The target is ribonuclease H from an unclassified archaeon.

Target sequence: MRLMDLIINTDGASRGNPGLAGIGAVISNSKGELVGKICKFLGKATNNQAEYEAIIAGLKAARKLTNSKIIVRSDSELVVRQLRGDYSVNNPILKTLHNNVKMLEKCFKEVIYEHIRRDLNELADELANKGIDDECSG

Starting nanobody, numbered sequentially along the chain: QVQLQESGGGLVQPGGSLRLSCAASGSTSSINIMGWYRQAPGKQRELVAAIFRGGSADYADSVKGRFTISRDNAKNTVYLQMNSLKPEDTAVYYCTALDWIKIEYYWGQGTQVTVSS

Predicted structure:
């Protein structure tokens, strides 16, 4: 029995590295229909921390919806390659976040990570910036 | 708050039909998906069918061609027409509604469907 497959576009934003940070995510089904949006202030974080936190938030929300296949799309090549196992994760804070993602993966039949161009990730980027500006309702 | 009122469950013989209904009330403006999950004894709850506000529907493989989900947006009501019922369709069927802003499912109380000779 297969539940709904989901696509999650994620973005983390930071004003400084570290700086005030926010996350955004857009959850859609395989036909591109909107399932959910995430917009959240993160406090202070680095760019890479925010990118990981966006993926964690997306997967936590998806866990409430399905246990099937998830495609995570991010414009951070570094984070995608680290999650695919192509790059090692040496930073202790990022390693903890990476481990959290790997634990969340176990809730799903399959999780695939894809790198996408920034201009194909505009809604997630907008949500991340609204998270920093405390404008998630606007 | 969203409240879901289910109806239409019951006992039916294999090959028979049932129609489930579920009406949503309360703060429904951000409900974009309504649908049905089911849970058989000893099994995990599983998606049966879901329908978006725009009418696009999704079905579990095990019910494709036999079940049809539909919605009446004016009444905030979703229906599940279940044809050619099999014993393995026996379960408690739960109506669901998904709030796309909160990313939160609302659940009905469940209605029993029993397919038995």
């Amino acid at each position: 029995m297969r539940l709904m497959d989901l696509i999650i576009n994620t973005d983390g934003a930071s004003r400084g590295n570290p700086g005030l940070a926010g996350i955004g995510a857009v959850i859609s089904n395989s036909k591109g229909e909107l399932v959910g949006k995430i917009c959240k202030f993160l406090g202070k974080a680095t760019n890479n921390q925010a990118e990981y936190e966006a993926i964690i938030a997306g997967l936590k929300a998806a866990r409430k919806l399905t246990n099937s296949k998830i495609i995570v799309r991010s414009d951070s090549e570094l984070v995608v390659r680290q999650l695919r196992g192509d790059y090692s994760v040496n930073n202790p804070i990022l390693k903890t976040l990476h481990n959290n993602v790997k634990m969340l993966e176990k809730c799903f039949k399959e999780v695939i990570y894809e790198h996408i161009r920034r201009d194909l990730n505009e809604l997630a980027d907008e949500l991340a910036n609204k998270g920093i500006d405390d404008e998630c309702s606007g | 708050q969203v409240q879901l009122q289910e109806s239409g469950g019951g006992l039916v013989q294999p090959g028979g039909s049932l129609r489930l209904s579920c009406a949503a009330s309360g703060s429904t403006s951000s409900i974009n998906i309504m649908g049905w999950y089911r849970q058989a004894p000893g099994k995990q709850r599983e998606l049966v069918a879901a329908i978006f506000r725009g009418g696009s529907a999704d079905y579990a493989d095990s019910v494709k061609g036999r079940f049809t989900i539909s919605r009446d947006n004016a009444k905030n009501t979703v229906y599940l027409q279940m044809n050619s019922l099999k014993p393995e369709d026996t379960a408690v069927y739960y109506c669901t509604a998904l709030d796309w802003i909160k990313i939160e499912y609302y659940w009905g109380q469940g209605t029993q469907v029993t397919v038995s000779s």

Every structure and binding outcome described here comes from computation, not from experiment.

Trial 1. What happens when the binder takes I33L/F52L, in CDR1 and CDR2?

Result: It is predicted to bind worse than the starting design, which remains the current lead. Binder I33 only grazes target V35, while F52 rests against target E33. The variant cannot be placed reliably on the target, so its contacts are unknown. Losing the aromatic ring may cost some packing, but the two substitutions cannot be judged separately.

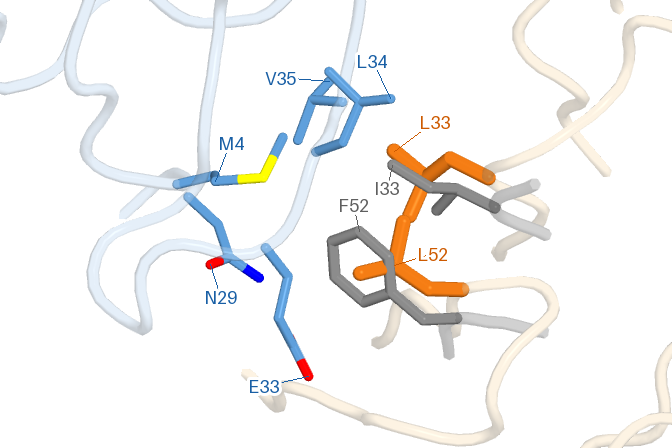
I33L/F52L near target E33, L34 and V35, with old side chains gray, new ones orange and target residues blue. In every panel, a dashed line is a polar contact in that particular model; the description keeps to bonds found in a majority of the models.

Trial 2. How does L98V/Y105R in CDR3 fare?

Result: Predicted affinity decreases. Binder L98 and Y105 both lie against target L65, and the variant has no dependable bound arrangement. Valine shortens one side chain and arginine brings a charge beside a nonpolar residue, so either could be responsible.

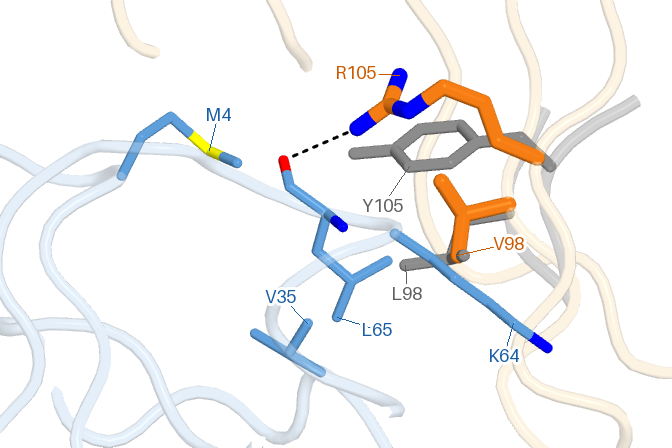
L98V/Y105R with target M4, V35, K64 and L65.

Trial 3. What does L98K do on its own?

Result: It is predicted to impair binding. The binder's leucine makes a hydrophobic contact with target L65, whereas the lysine variant finds no clear position on the target. A likely reason is that a charged group would have to give up water to sit on this nonpolar surface.

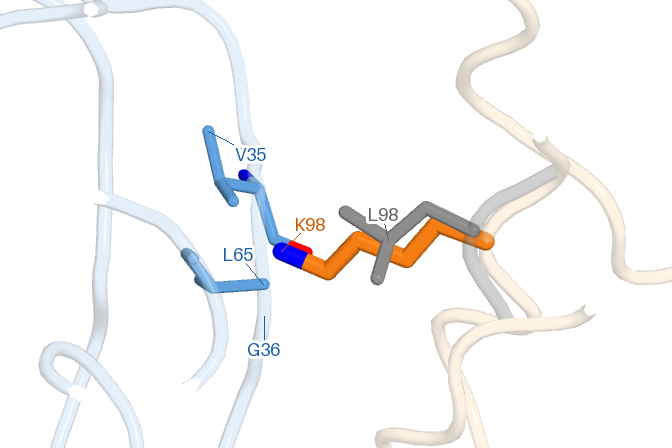
L98K, overlaid on the current lead's pose, with target V35, G36 and L65.

Trial 4. What is the effect of S56K/I103V, spanning CDR2 and CDR3?

Result: The pair is predicted to be harmful. Binder S56 hydrogen-bonds to target E33. Binder I103 nestles among target G36 and I38 on a strand and A61 and L65 on a helix, with a backbone hydrogen bond to K64. The variant's contacts are too uncertain to describe. Valine may underfill that hydrophobic patch, or lysine may be repelled by nearby target K31.

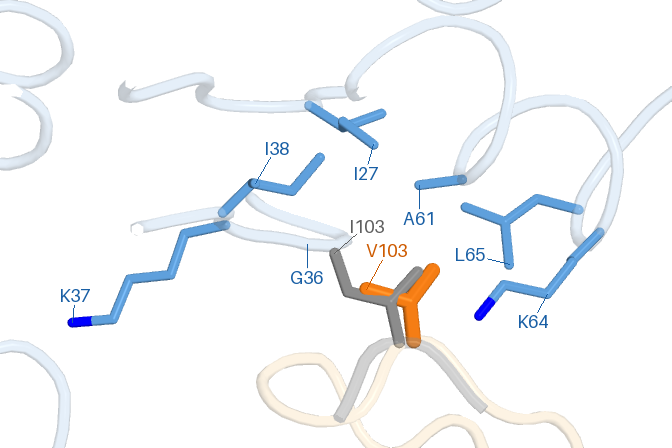
I103V among target G36, I38, A61, K64 and L65.

Trial 5. How does the design respond to G54D/K102N?

Result: It is predicted to bind worse. Binder G54 in CDR2 has no consistent partner, K102 in CDR3 only brushes target K64, and the variant yields no trustworthy complex. The contacts do not explain the loss, although aspartate near target E33 could cause repulsion.

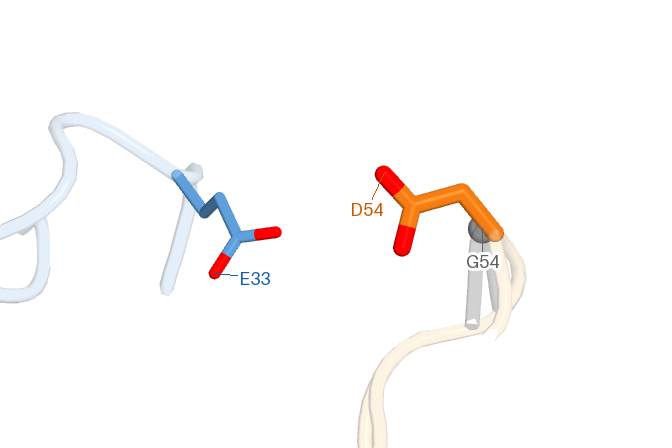
G54D, superimposed on the current lead's pose, beside target E33.

Trial 6. What follows from F52L/I103F?

Result: Predicted affinity is about unchanged, and the current lead stays. Binder L52 still meets target E33 and also reaches V35. Binder F103 retains the isoleucine's contacts and adds target I27. Elsewhere, binder N32 gains a hydrogen bond to the backbone of target V35, binder L47 replaces E46 against target M1, and binder Y105 leaves target L65.

The patch between strand and helix appears to have room for a phenyl ring. Each substitution may be harmless, or their effects may cancel.

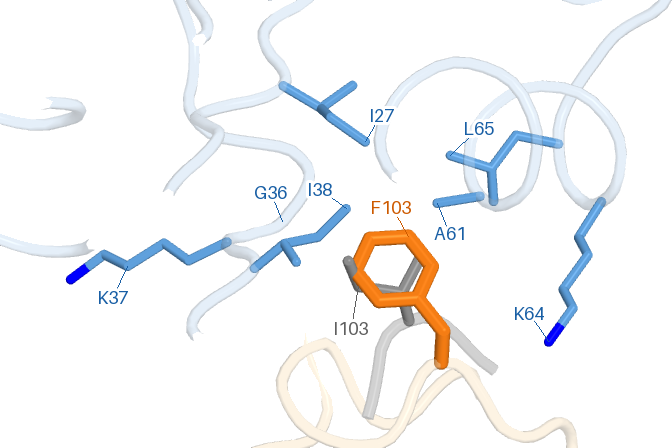
I103F with target I27, G36, I38, A61 and L65.

Trial 7. What does N32D in CDR1 do?

Result: This substitution is predicted to impair binding. Binder N32 hydrogen-bonds to the backbone of target L34, and with aspartate the complex is no longer modelled convincingly. The two side chains are nearly the same shape, but aspartate is charged and cannot donate a hydrogen bond, which suggests that the neutral amide matters.

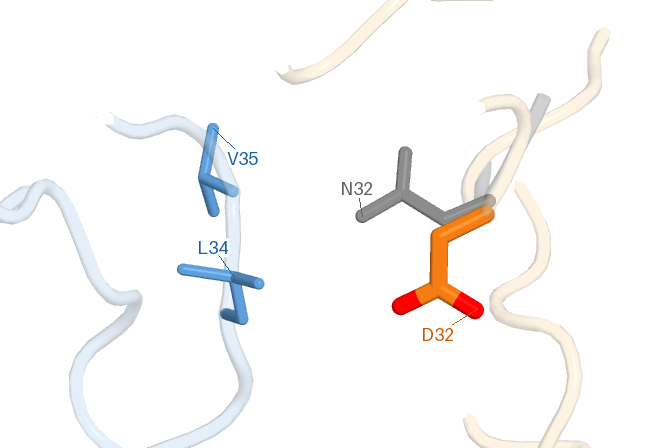
N32D next to target L34 and V35.

Trial 8. How does W100L/I103Q in CDR3 compare with the current lead?

Result: Predicted affinity decreases. Binder W100 lies against target L34 and K37 and pairs its backbone with that of K37, while binder I103 fills the hydrophobic patch. No reliable contacts emerge for the variant. Polar glutamine plausibly suits that patch poorly, though the loss of the tryptophan ring may contribute.

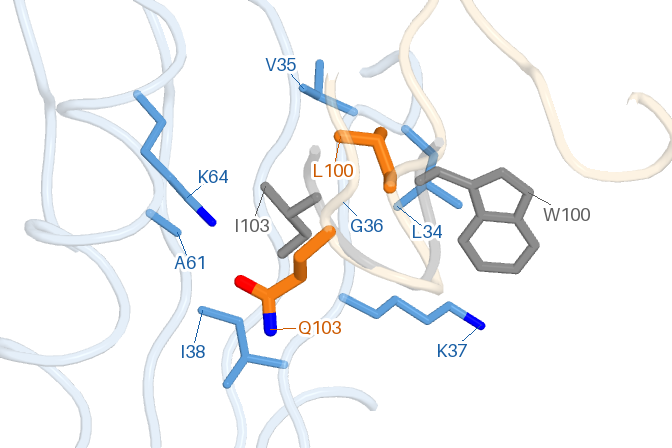
W100L/I103Q, overlaid on the current lead's pose, with target L34, K37, I38 and A61.

Trial 9. What happens with F52T alone?

Result: It is predicted to be harmful. The binder's phenylalanine offers a broad face to target E33, and the threonine variant's placement is uncertain. A short, polar side chain probably cannot cover the same surface. Since leucine keeps this contact in trial 6, nonpolar reach may matter more than aromaticity itself.

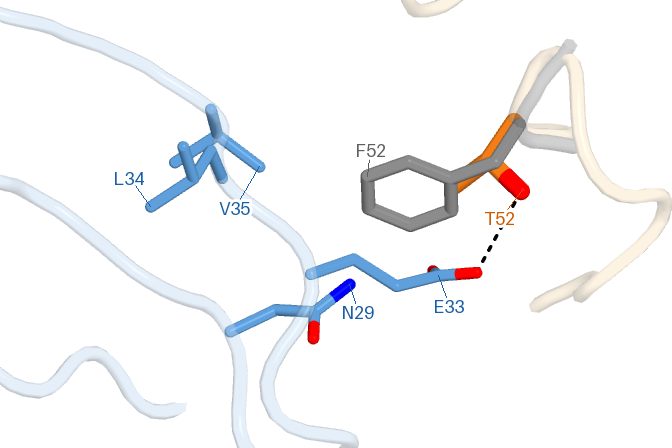
F52T with target N29, E33, L34 and V35.

Trial 10. What comes of S56V/D58S/L98Y?

Result: The variant is predicted to bind worse. Valine removes the hydroxyl that binder S56 offers to target E33, and tyrosine puts a larger group where binder L98 meets target L65. Binder D58 in CDR2 has no regular partner at this stage. Without a credible model of the new complex, a lost hydrogen bond and crowding are both possible causes.

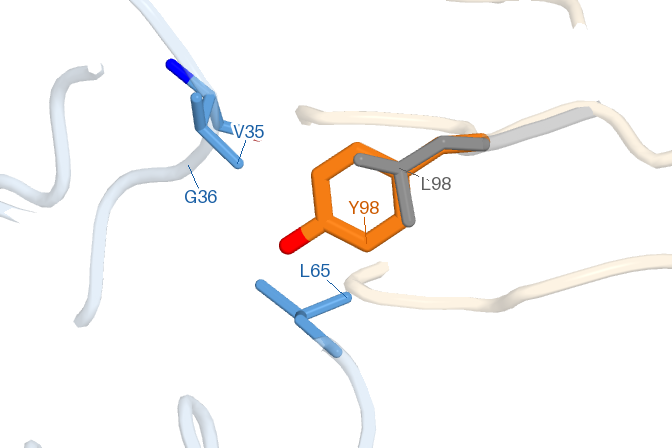
L98Y, placed on the current lead's pose, with target V35, G36 and L65.

Trial 11. What is the effect of Y105F?

Result: It is predicted to improve binding, and the variant becomes the current lead. Binder residue 105 leans on target L65 both before and after. Only a hydroxyl is removed, so the inference is that a wholly nonpolar ring suits this hydrophobic surface better. That also fits the outcome of the pair containing Y105R in trial 2.

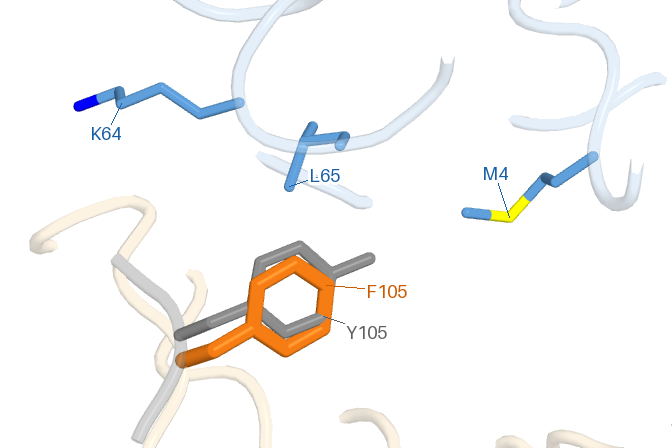
Y105F beside target M4, K64 and L65.

Trial 12. How does G54S/W100E fare?

Result: Predicted affinity increases, and both substitutions join Y105F in the current lead. Binder S54 forms a hydrogen bond to target E33 that glycine lacked. Binder E100 gives up the tryptophan's packing against target L34 and K37 and makes a backbone-to-backbone hydrogen bond with K37. Nearby, binder S56 trades hydrogen bonds to target K31 and E33 for packing against E33, and the backbone of binder A57 bonds to target K31.

The new serine bond is a plausible contributor, but neither substitution is tested alone. A large aromatic side chain is evidently not essential at position 100.

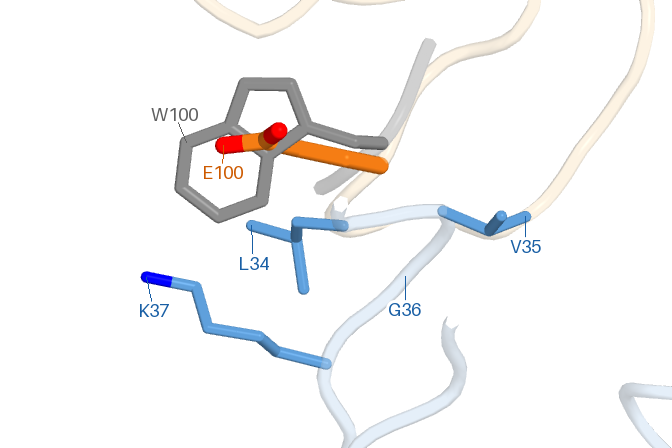
W100E along target L34, V35, G36 and K37.

Trial 13. What does I33V/L98V do?

Result: The pair is predicted to be helpful and is carried forward. Binder I33 by now rests on target V35, a contact that the shorter valine does not sustain. Binder V98 still reaches target L65, and binder I103 now extends to target I27.

Trimming two side chains may let CDR3 settle further into the hydrophobic patch. L98V also appears in trial 2, so suspicion there shifts toward Y105R, although the surrounding sequences differ.

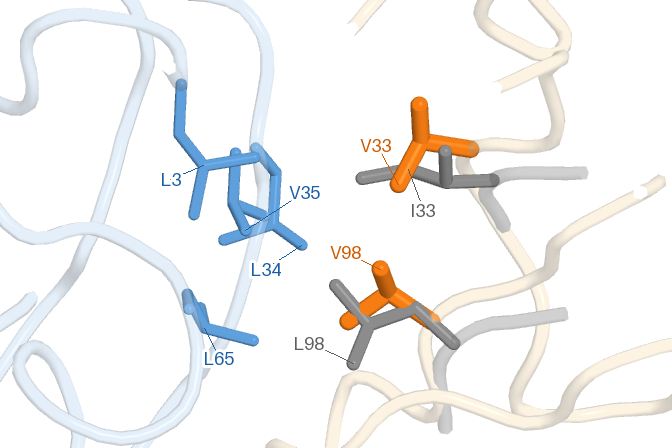
I33V/L98V with target L3, L34, V35 and L65.

Trial 14. How does the current lead respond to S54I/A57I/E100A?

Result: Predicted affinity decreases sharply, and none of the substitutions is kept. Binder I54 touches target E33 but cannot make the serine's hydrogen bond, and position 57 loses its backbone bond to target K31. Other CDR2 contacts go too: binder F52 and D58 part from target N29, and binder S56 from target E33.

Binder A100 preserves the backbone pairing with target K37. The losses therefore point to two bulky isoleucines displacing CDR2, though a cost from removing the glutamate cannot be excluded.

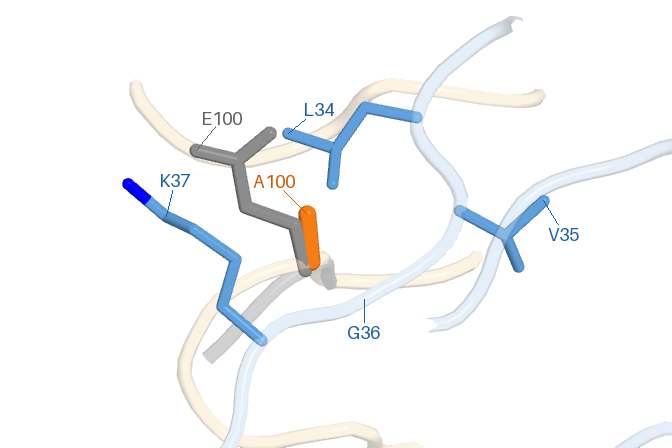
E100A near target L34, V35, G36 and K37.

Trial 15. What happens with I103W?

Result: The variant is predicted to bind far worse, leaving the current lead unchanged. Binder I103 fits against target I27, G36, I38, A61 and L65 while its backbone bonds to K64. With tryptophan, no convincing complex is predicted. The patch accommodates phenylalanine in trial 6, so the larger double ring probably exceeds the available space.

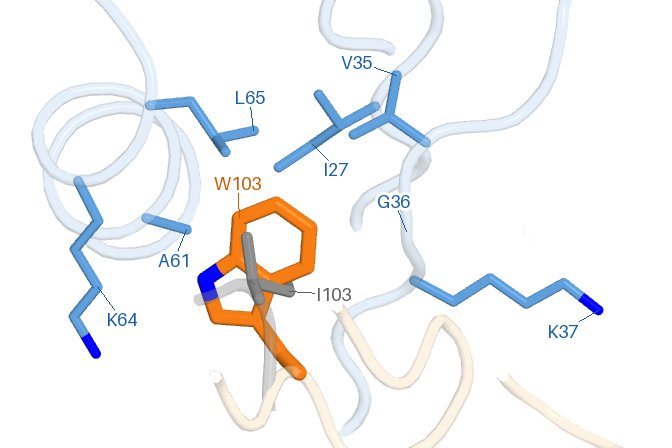
I103W with target I27, G36, A61, K64 and L65.

Trial 16. What comes of S56T/D58N/I101T?

Result: These substitutions are predicted to improve binding and enter the current lead. Binder T56 keeps the serine's packing against target E33, adds a hydrogen bond to it and also touches K31. Binder N58 exchanges the aspartate's hydrogen bond to target N29 and salt bridge with K31 for a hydrogen bond to the backbone of target L3. Binder residue 101 only skims target K37 in either form.

Elsewhere, binder V33, L47 and F52 gain packing against target V35, L3 and M4, respectively. The hydrogen bonds from binder N32 to target L34 and from binder A57 to target K31 disappear. Broader contact with the target's N-terminal segment may outweigh these losses, but no single substitution can take the credit.

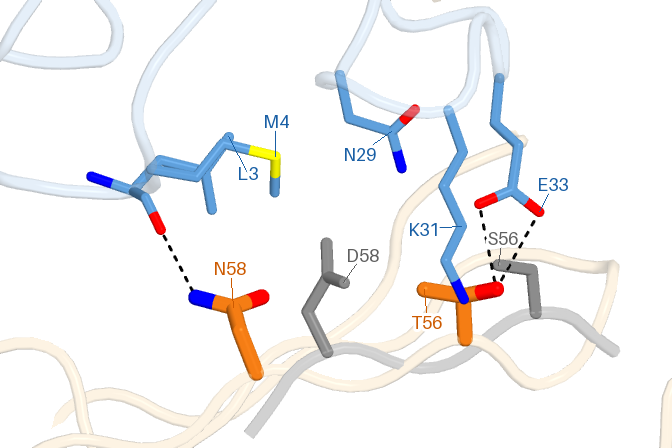
S56T/D58N with target L3, M4, N29, K31 and E33.

The best design overall is that of trial 16. It carries I33V/G54S/S56T/D58N/L98V/W100E/I101T/Y105F and is predicted to bind far better than the starting nanobody, with a confidently modelled interface.

Final sequence: QVQLQESGGGLVQPGGSLRLSCAASGSTSSINVMGWYRQAPGKQRELVAAIFRSGTANYADSVKGRFTISRDNAKNTVYLQMNSLKPEDTAVYYCTAVDETKIEFYWGQGTQVTVSS

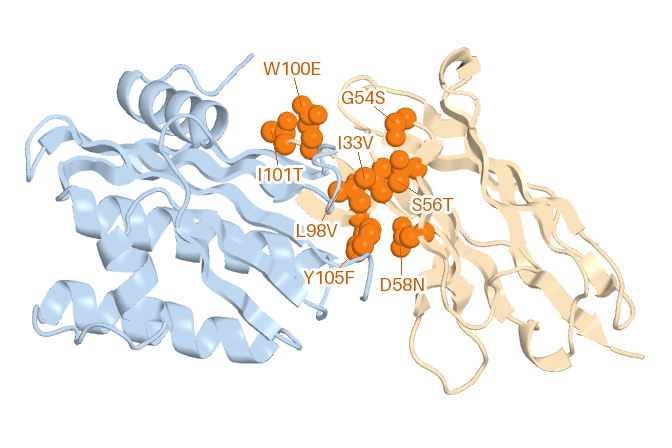
The whole final complex, with the target pale blue, the binder pale orange and side chains that differ from the start as orange spheres.

For this target, the predictions favor a hydrophobic CDR3 surface of the proper size. Binder position 103 fills the patch formed by target I27, G36, I38, A61 and L65, where isoleucine serves well and phenylalanine appears tolerated. Beside it, valine or leucine at 98 and phenylalanine at 105 cover target L65. Binder F105 also joins framework residues Y37, L47 and W107 around target M1 and L3. Backbone hydrogen bonds link binder 102 and 103 to target K64, and binder 100 to target K37, with which E100 also forms a salt bridge in the final model.

In CDR2, the predictions favor a sizeable nonpolar residue at 52, where phenylalanine spans target M4, N29, E33 and V35. The best design also has small hydroxyl-bearing side chains at 54 and 56 that bond to target E33, asparagine at 58 for the backbone of target L3, and, in CDR1, valine at 33 against target V35. Those four choices are supported only in combination with other substitutions.

The clearest things to avoid, each predicted to be harmful alone, are tryptophan at binder position 103, lysine at 98, threonine at 52 and aspartate at 32. With less certainty, the predictions also disfavor valine or glutamine at 103, arginine at 105, tyrosine at 98, and bulky side chains at 54 and 57.